The target is a late embryogenesis abundant protein, LEA-2 subgroup domain-containing, from unclassified Flavobacteriales.

Target sequence: MRTLKNTIVLLSIFSLFGCMEYKEVELVEVKQVAVRVFSMKEIRLVVYMQIHNPNSYKIAITEADMELFVKGKKIGNAKLDNIIVLPKNSNEVYEALVFTPMNEMQTNAIPIILSVIGQPTVPVHVKGYVKGKVKGVAKKIPVEFTDNVRLKR

Starting minibinder: SPQAAELYRQAVEAIPKLRRMRRRIKRALRSGGVSREAREYLEDTLEIVEAFLEFLERMKAELEAQ

A model of the two together, with the target as the first chain:
């Protein structure tokens, strides 16, 4: 079975200078999702993902907020809690520190989470945005991807 | 609130299911005959089950105190 390539199609708004060409940043694979904390405030995760930055400049991902869907059902929002720096021309695995606020969780999230515990992979879809920063200029970039992820503690 | 009542109902329903999962995993780990890969998978799953169960029991208790 072929792994679906998750291509983040970024709407590049070129500046009026027109000298910098944006090449799409590619989410190559979500390697693993580690569930760190269940609390009354939030669920905390570490997401290990391989990201290819084909650009000749570094990109800092400073913010992300995504609607999180598990088995096609929305369960809440996933938010980034660290900065991820993608070096120029890099293709590496990064740790994203992610939290899901309990006050943004759907009331049906408990049976959905229960239904995926013990599965070797979990079908996940996310839709939202990241904030990418290049040389101090920040832009919100819409993001949508689907993958089957491995859950771990 | 209606949202809290629904969360309580779902926690009450999920807790015995997680306890059964925990028992089944622990039994499989004790009985032997699983590969090293399967053992690691079961141990990882058990850690998630125990963490989620502990959380739901805390949530149930907190909602009962309201």
């Amino acid at each position: 079975m072929r792994t679906l390539k998750n291509t983040i199609v970024l709407l590049s708004i070129f500046s009026l200078f027109g000298c910098m060409e944006y090449k799409e940043v590619e989410l190559v694979e979500v390697k693993q999702v580690a569930v760190r904390v269940f609390s009354m405030k939030e669920i905390r995760l570490v997401v290990y993902m391989q990201i290819h930055n084909p650009n000749s400049y570094k990109i800092a991902i400073t913010e992300a907020d995504m609607e999180l869907f598990v088995k096609g059902k929305k369960i809440g929002n996933a938010k980034l809690d660290n900065i991820i720096v993608l070096p120029k021309n890099s293709n590496e695995v990064y740790e994203a520190l992610v939290f899901t606020p309990m006050n943004e969780m759907q009331t049906n999230a408990i049976p959905i989470i229960l239904s995926v515990i013990g599965q070797p992979t979990v079908p996940v879809h996310v839709k939202g945005y990241v904030k990418g920063k290049v040389k101090g200029v920040a832009k919100k970039i819409p993001v949508e991807f689907t993958d089957n992820v491995r859950l771990k503690r | 609130s209606p949202q809290a009542a629904e969360l309580y109902r779902q926690a009450v329903e999920a807790i015995p299911k997680l306890r059964r999962m925990r028992r089944r995993i622990k039994r499989a780990l004790r009985s032997g005959g699983v590969s090293r890969e399967a053992r690691e998978y079961l141990e990882d799953t058990l850690e998630i089950v125990e963490a989620f169960l502990e959380f739901l029991e805390r949530m149930k208790a907190e909602l009962e105190a309201q």

Every structure described here is generated by a model, and every effect on binding is predicted from those structures, not measured.

The first design makes two mutations in the binder, L18→K in helix 1 and E47→D in helix 2. L18 rests against target L114, and E47 against target R153. The pair is predicted to destabilize the complex severely, so the starting sequence remains the parent. K18 hydrogen-bonds to the backbone of L114 and D47 still meets R153, but binder K17 loses L114 and binder Q3 loses target T107. A charge beside a hydrophobic patch may be costly, though the two mutations cannot be separated.

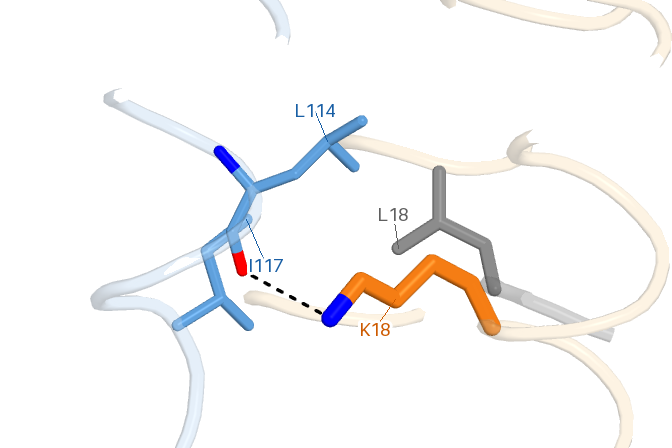
L18→K near target L114 and I117, with the old side chain gray, the new one orange and target residues blue. Dashes in these pictures mark polar contacts in a single prediction; the text counts only contacts that most of the models share.

F52→W and M59→K both alter helix 2. F52 sits among target F38, I110, I113 and I117, while M59 lies against target M40. The predicted effect is strongly negative. The model finds no reliable placement for this binder, so its contacts are unknown. Tryptophan may crowd the hydrophobic cluster, or lysine may be a poor partner for methionine.

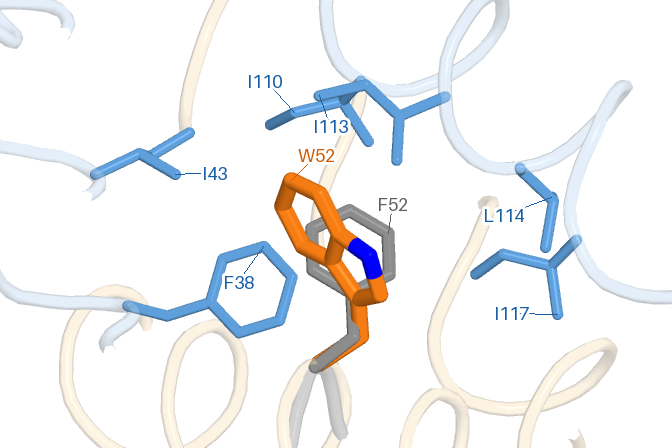
F52→W, laid onto the parent's pose, with target F38, I110, I113 and I117.

Next, L18→K is paired with F55→Y. L18 touches target L114, and F55 contacts target F38, S39, M40 and M102. This design is predicted to weaken binding greatly. The binder docks differently: K18 forms a hydrogen bond with target Y48 and a salt bridge with target E95, while Y55 bonds to the backbone of target V85. Adding polar groups to a nonpolar face plausibly disfavors the original pose, and the new polar contacts do not make up for it.

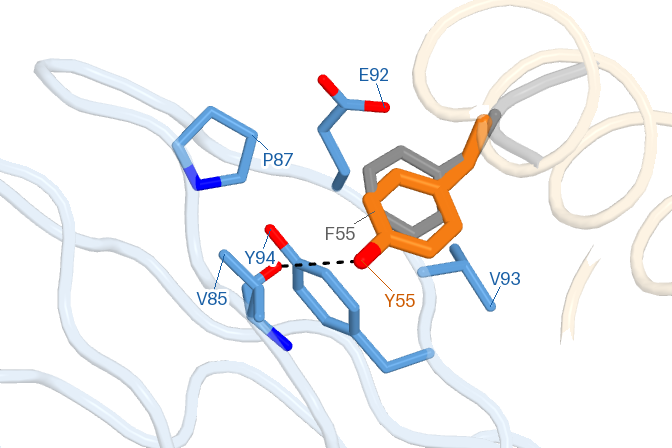
F55→Y, with the old binder laid onto the new pose, near target V85, P87 and Y94.

Q3→R and Q10→H change helix 1. Q3 touches target T107, while Q10 hydrogen-bonds to that residue's backbone and contacts target I110 and P111. Together they are predicted to stabilize the complex, and this design becomes the parent sequence. R3 keeps T107 and adds hydrogen bonds to the backbones of target M102 and M105. H10 gives up the glutamine's bond but lies against T107, I110 and P111. Arginine's long reach and multiple donors suit backbone carbonyls, although either mutation could supply the gain.

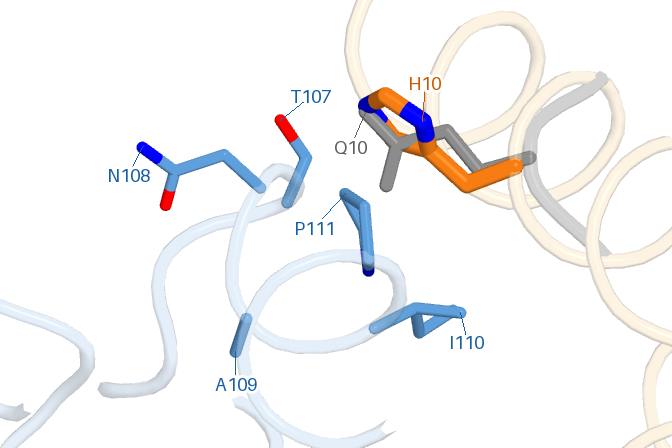
Q10→H beside target T107, I110 and P111.

The following design combines A14→F with D44→E. A14, in helix 1, only grazes target I110 and L114; D44, in helix 2, contacts target K152. The combination is predicted to be very damaging. F14 reaches I110, P111 and L114, but binder K17 loses L114, and E44 has no lasting partner. The large ring may wedge helix 1 out of position, though the change at 44 could contribute.

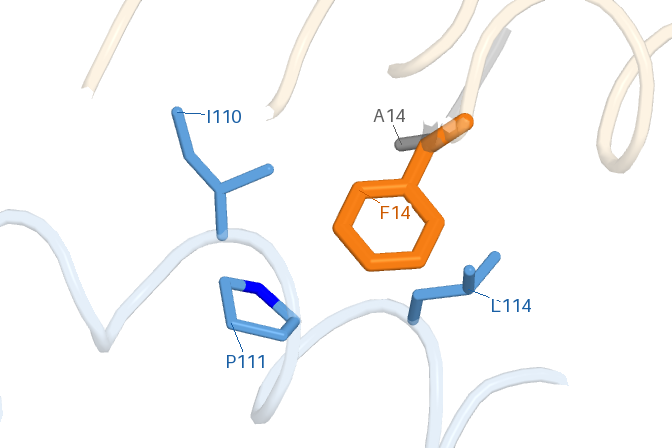
A14→F beside target I110, P111 and L114.

H10→F replaces the ring that rests on target T107, I110 and P111. Binding is predicted to weaken sharply. F10 retains only I110, and binder R3 and L7 both lose T107. A wholly nonpolar ring seems to fit this partly polar spot poorly, loosening the start of the helix.

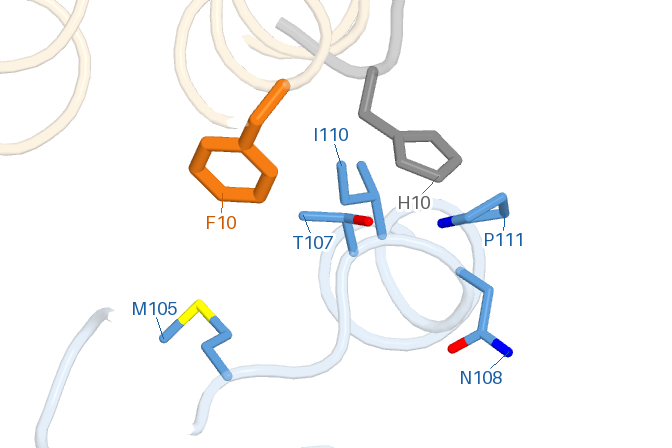
H10→F with target T107, I110 and P111.

In helix 2, A51→F enlarges a residue touching target F38, and E62→K reverses a charge that just brushes target M40. The predicted effect is negative. F51 contacts target V35, F38 and R153, and K62 settles against M40. These added contacts do not explain the loss, and neither mutation can be blamed alone.

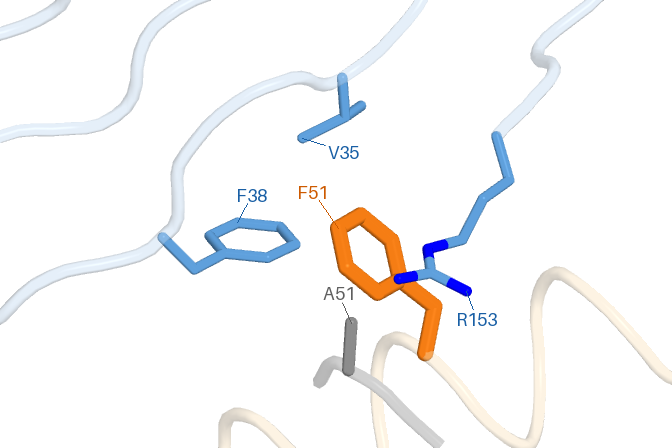
A51→F with target V35, F38 and R153.

A14→K is a single mutation at the alanine that skims target I110 and L114. It is predicted to destabilize the complex markedly. K14 contacts target P111 and L114, while binder R3 loses its bond to target M102 and binder H10 loses I110. Since phenylalanine here also accompanied a large loss, the likely common problem is bulk where the helices approach closely.

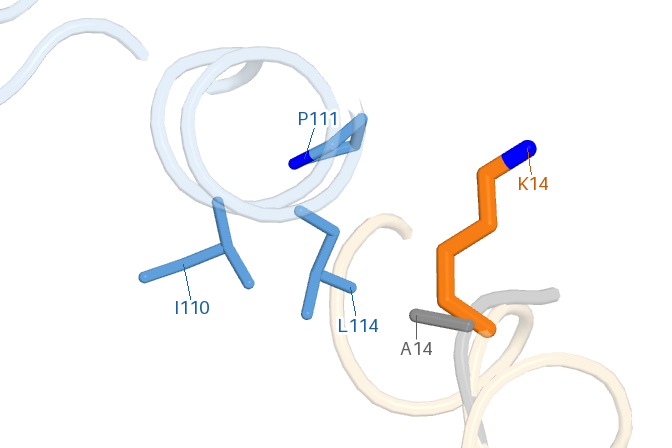
A14→K beside target I110, P111 and L114.

D44→G removes the side chain that meets target K152. The mutation is predicted to be tolerated, but with no gain the parent sequence stays. G44 makes no persistent contact, which suggests that this acid contributes little despite the nearby positive charge.

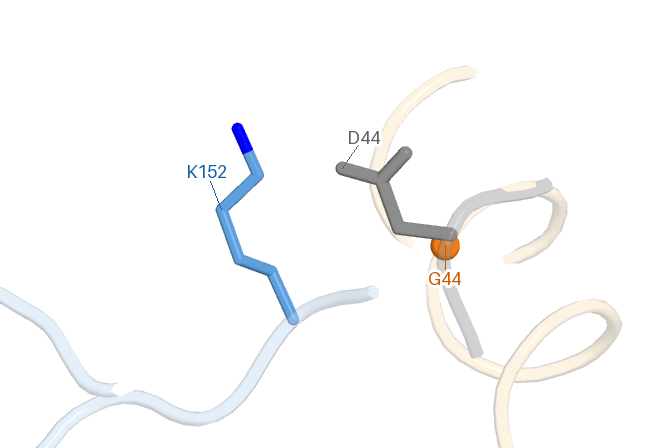
D44→G near target K152.

Y41→T and E47→Q come next. Y41 hydrogen-bonds to the backbones of target G118 and Q119 and touches target P120, while E47 lies against target R153. The predicted effect is neutral, and neither is kept. T41 no longer engages the loop, and Q47 still meets R153. Both the tyrosine's bonds and the glutamate's charge appear dispensable, perhaps because water competes for such polar groups.

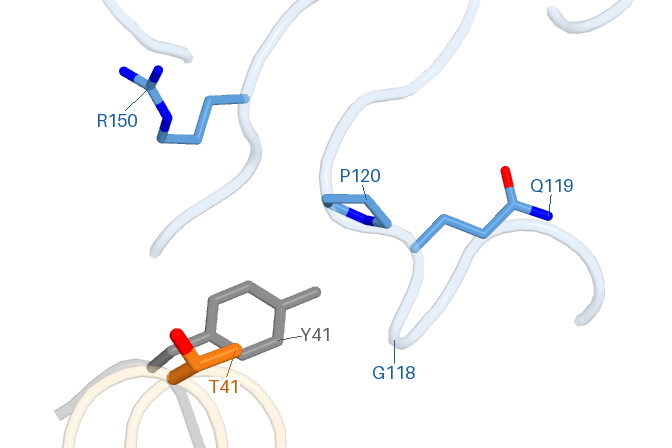
Y41→T near target G118, Q119 and P120.

A4→N changes a residue with no regular target partner, and A14→S changes the one lightly touching target I110 and L114. Predicted binding is essentially unchanged, so the parent sequence stands. N4 remains out of contact, and S14 grazes the same two residues. Serine's small size fits the idea that position 14 has little room.

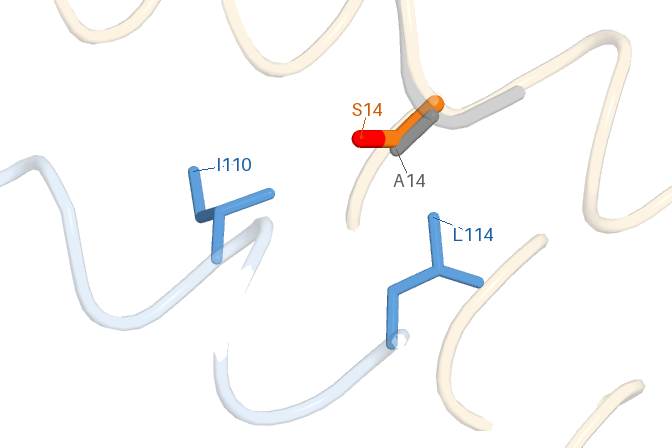
A14→S beside target I110 and L114.

H10→W returns to the histidine lying against target T107, I110 and P111. The larger ring is predicted to be tolerated, without an advantage that would carry it forward. W10 keeps all three partners and adds target N108. Size alone therefore cannot explain the phenylalanine result. Histidine and tryptophan both have a ring NH, which may suit this spot, although neither shows a hydrogen bond to the target.

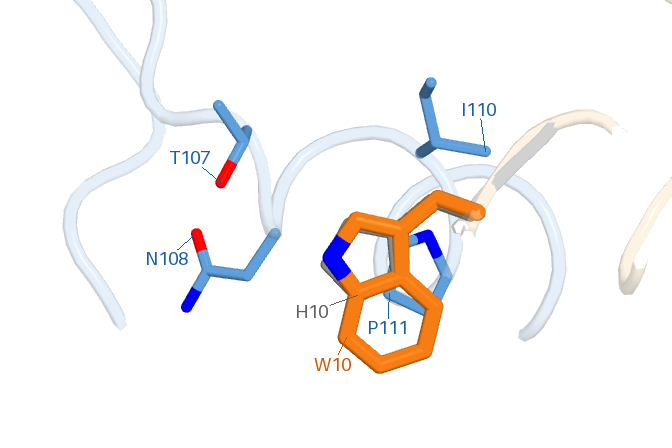
H10→W with target T107, N108, I110 and P111.

R3→K and Y41→H alter two backbone-binding residues: R3 bonds to target M102 and M105, and Y41 to target G118 and Q119. The pair is predicted to leave stability about the same and is not adopted. K3 keeps the bond to M105, and H41 the bond to G118. A single donor may be enough at position 3.

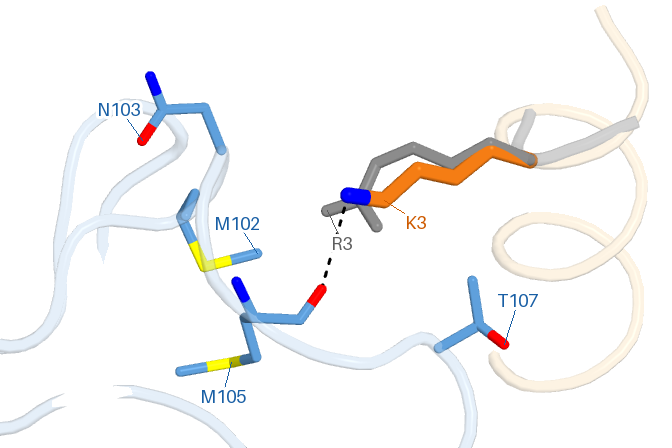
R3→K near target M102, M105 and T107.

I48→L rearranges a helix 2 side chain that contacts target I117, L151, K152 and R153. This mutation is predicted to strengthen binding, and the design becomes the parent sequence. L48 gives up R153, keeps the other three and gains target V35 and F38, while binder V49 now touches I117. Leucine branches farther from the backbone, which probably lets it reach the hydrophobic strand residues. It also generally favors helices more than isoleucine does.

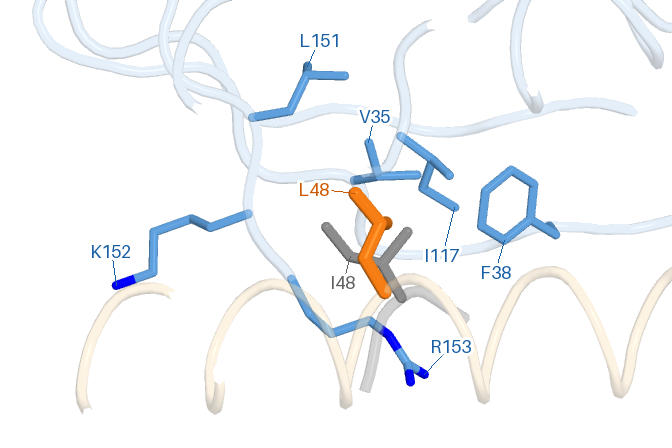
I48→L among target V35, F38, I117, L151, K152 and R153.

K17→R exchanges basic residues at a helix 1 position touching target L114. The predicted effect is negligible, and lysine stays. R17 makes the same contact, presumably through the hydrocarbon stem that both side chains share.

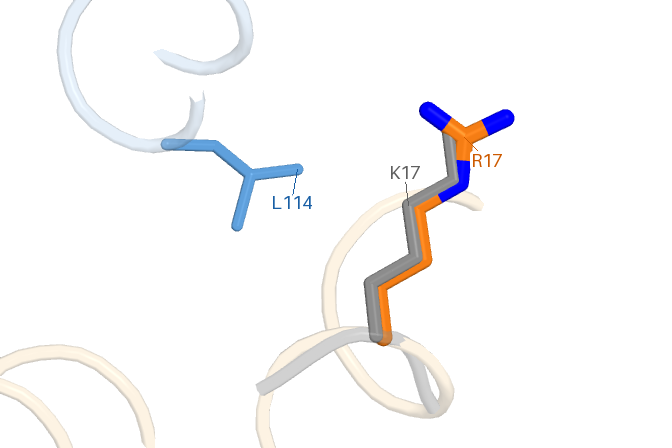
K17→R beside target L114.

Y41→F removes the hydroxyl from a residue that, in the current parent sequence, bonds to the backbone of target G118 and touches target Q119 and P120. The change is predicted to be tolerated but brings no benefit and is not kept. F41 retains both packing contacts without the hydrogen bond, again suggesting that the bond matters little.

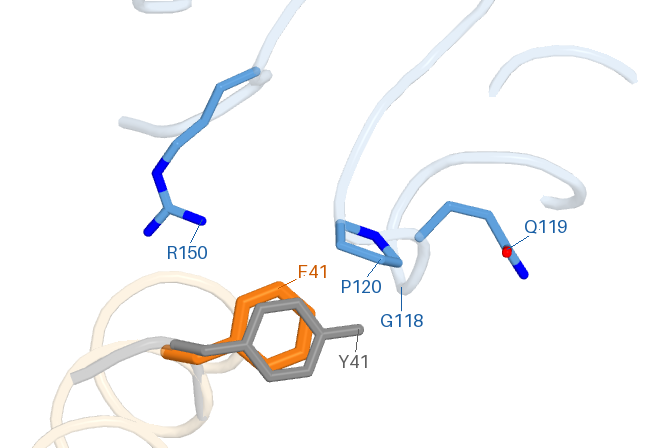
Y41→F near target G118, Q119 and P120.

L7→I alters a helix 1 residue resting on target T107. Predicted stability hardly moves, and the parent sequence is retained. I7 still contacts T107, although a few contacts elsewhere drop away, including that of binder H10 with T107. This position seems less sensitive to branching than position 48.

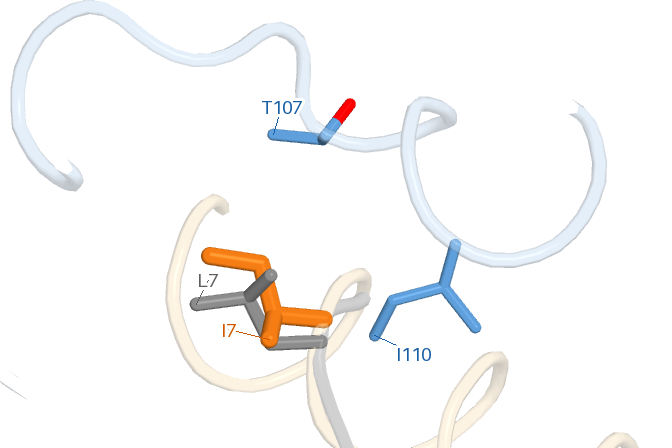
L7→I near target T107 and I110.

The best design overall carries Q3→R, Q10→H and I48→L. It is predicted to bind much more strongly than the starting minibinder, and its interface is modelled with confidence.

Final sequence: SPRAAELYRHAVEAIPKLRRMRRRIKRALRSGGVSREAREYLEDTLELVEAFLEFLERMKAELEAQ

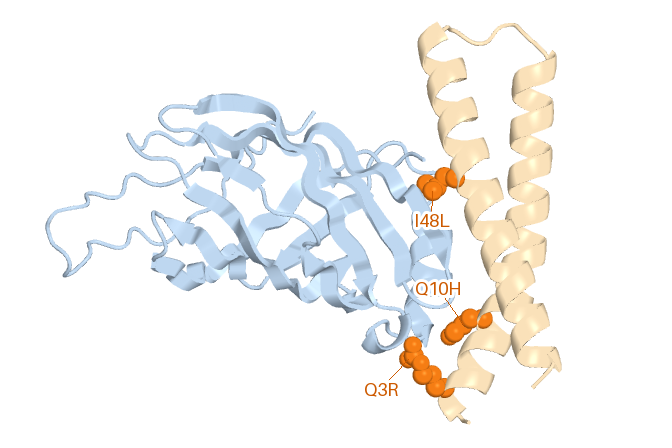
The final complex, with the target pale blue, the binder pale orange and side chains that differ from the start as orange spheres.

The predictions favor a binder that covers target V35, F38, M40, I110, I113, L114 and I117 with well-fitted hydrophobic side chains. Leucine is preferred to isoleucine at binder position 48. L18, F52, F55 and M59 are best preserved, although they were only mutated in pairs. On helix 1, the favored pattern is a long basic donor at position 3 for the target backbone around M105, histidine or tryptophan at 10, and alanine or serine at 14. Positions 7, 17 and 47 accept conservative changes, and 41 and 44 can lose their contacts at little predicted cost.

The changes to avoid are bulk at 14, phenylalanine at 10 and, less certainly, charged or polar groups on the hydrophobic face. Extra contacts alone do not ensure a predicted gain: several larger side chains touch more of the target in designs that fare worse.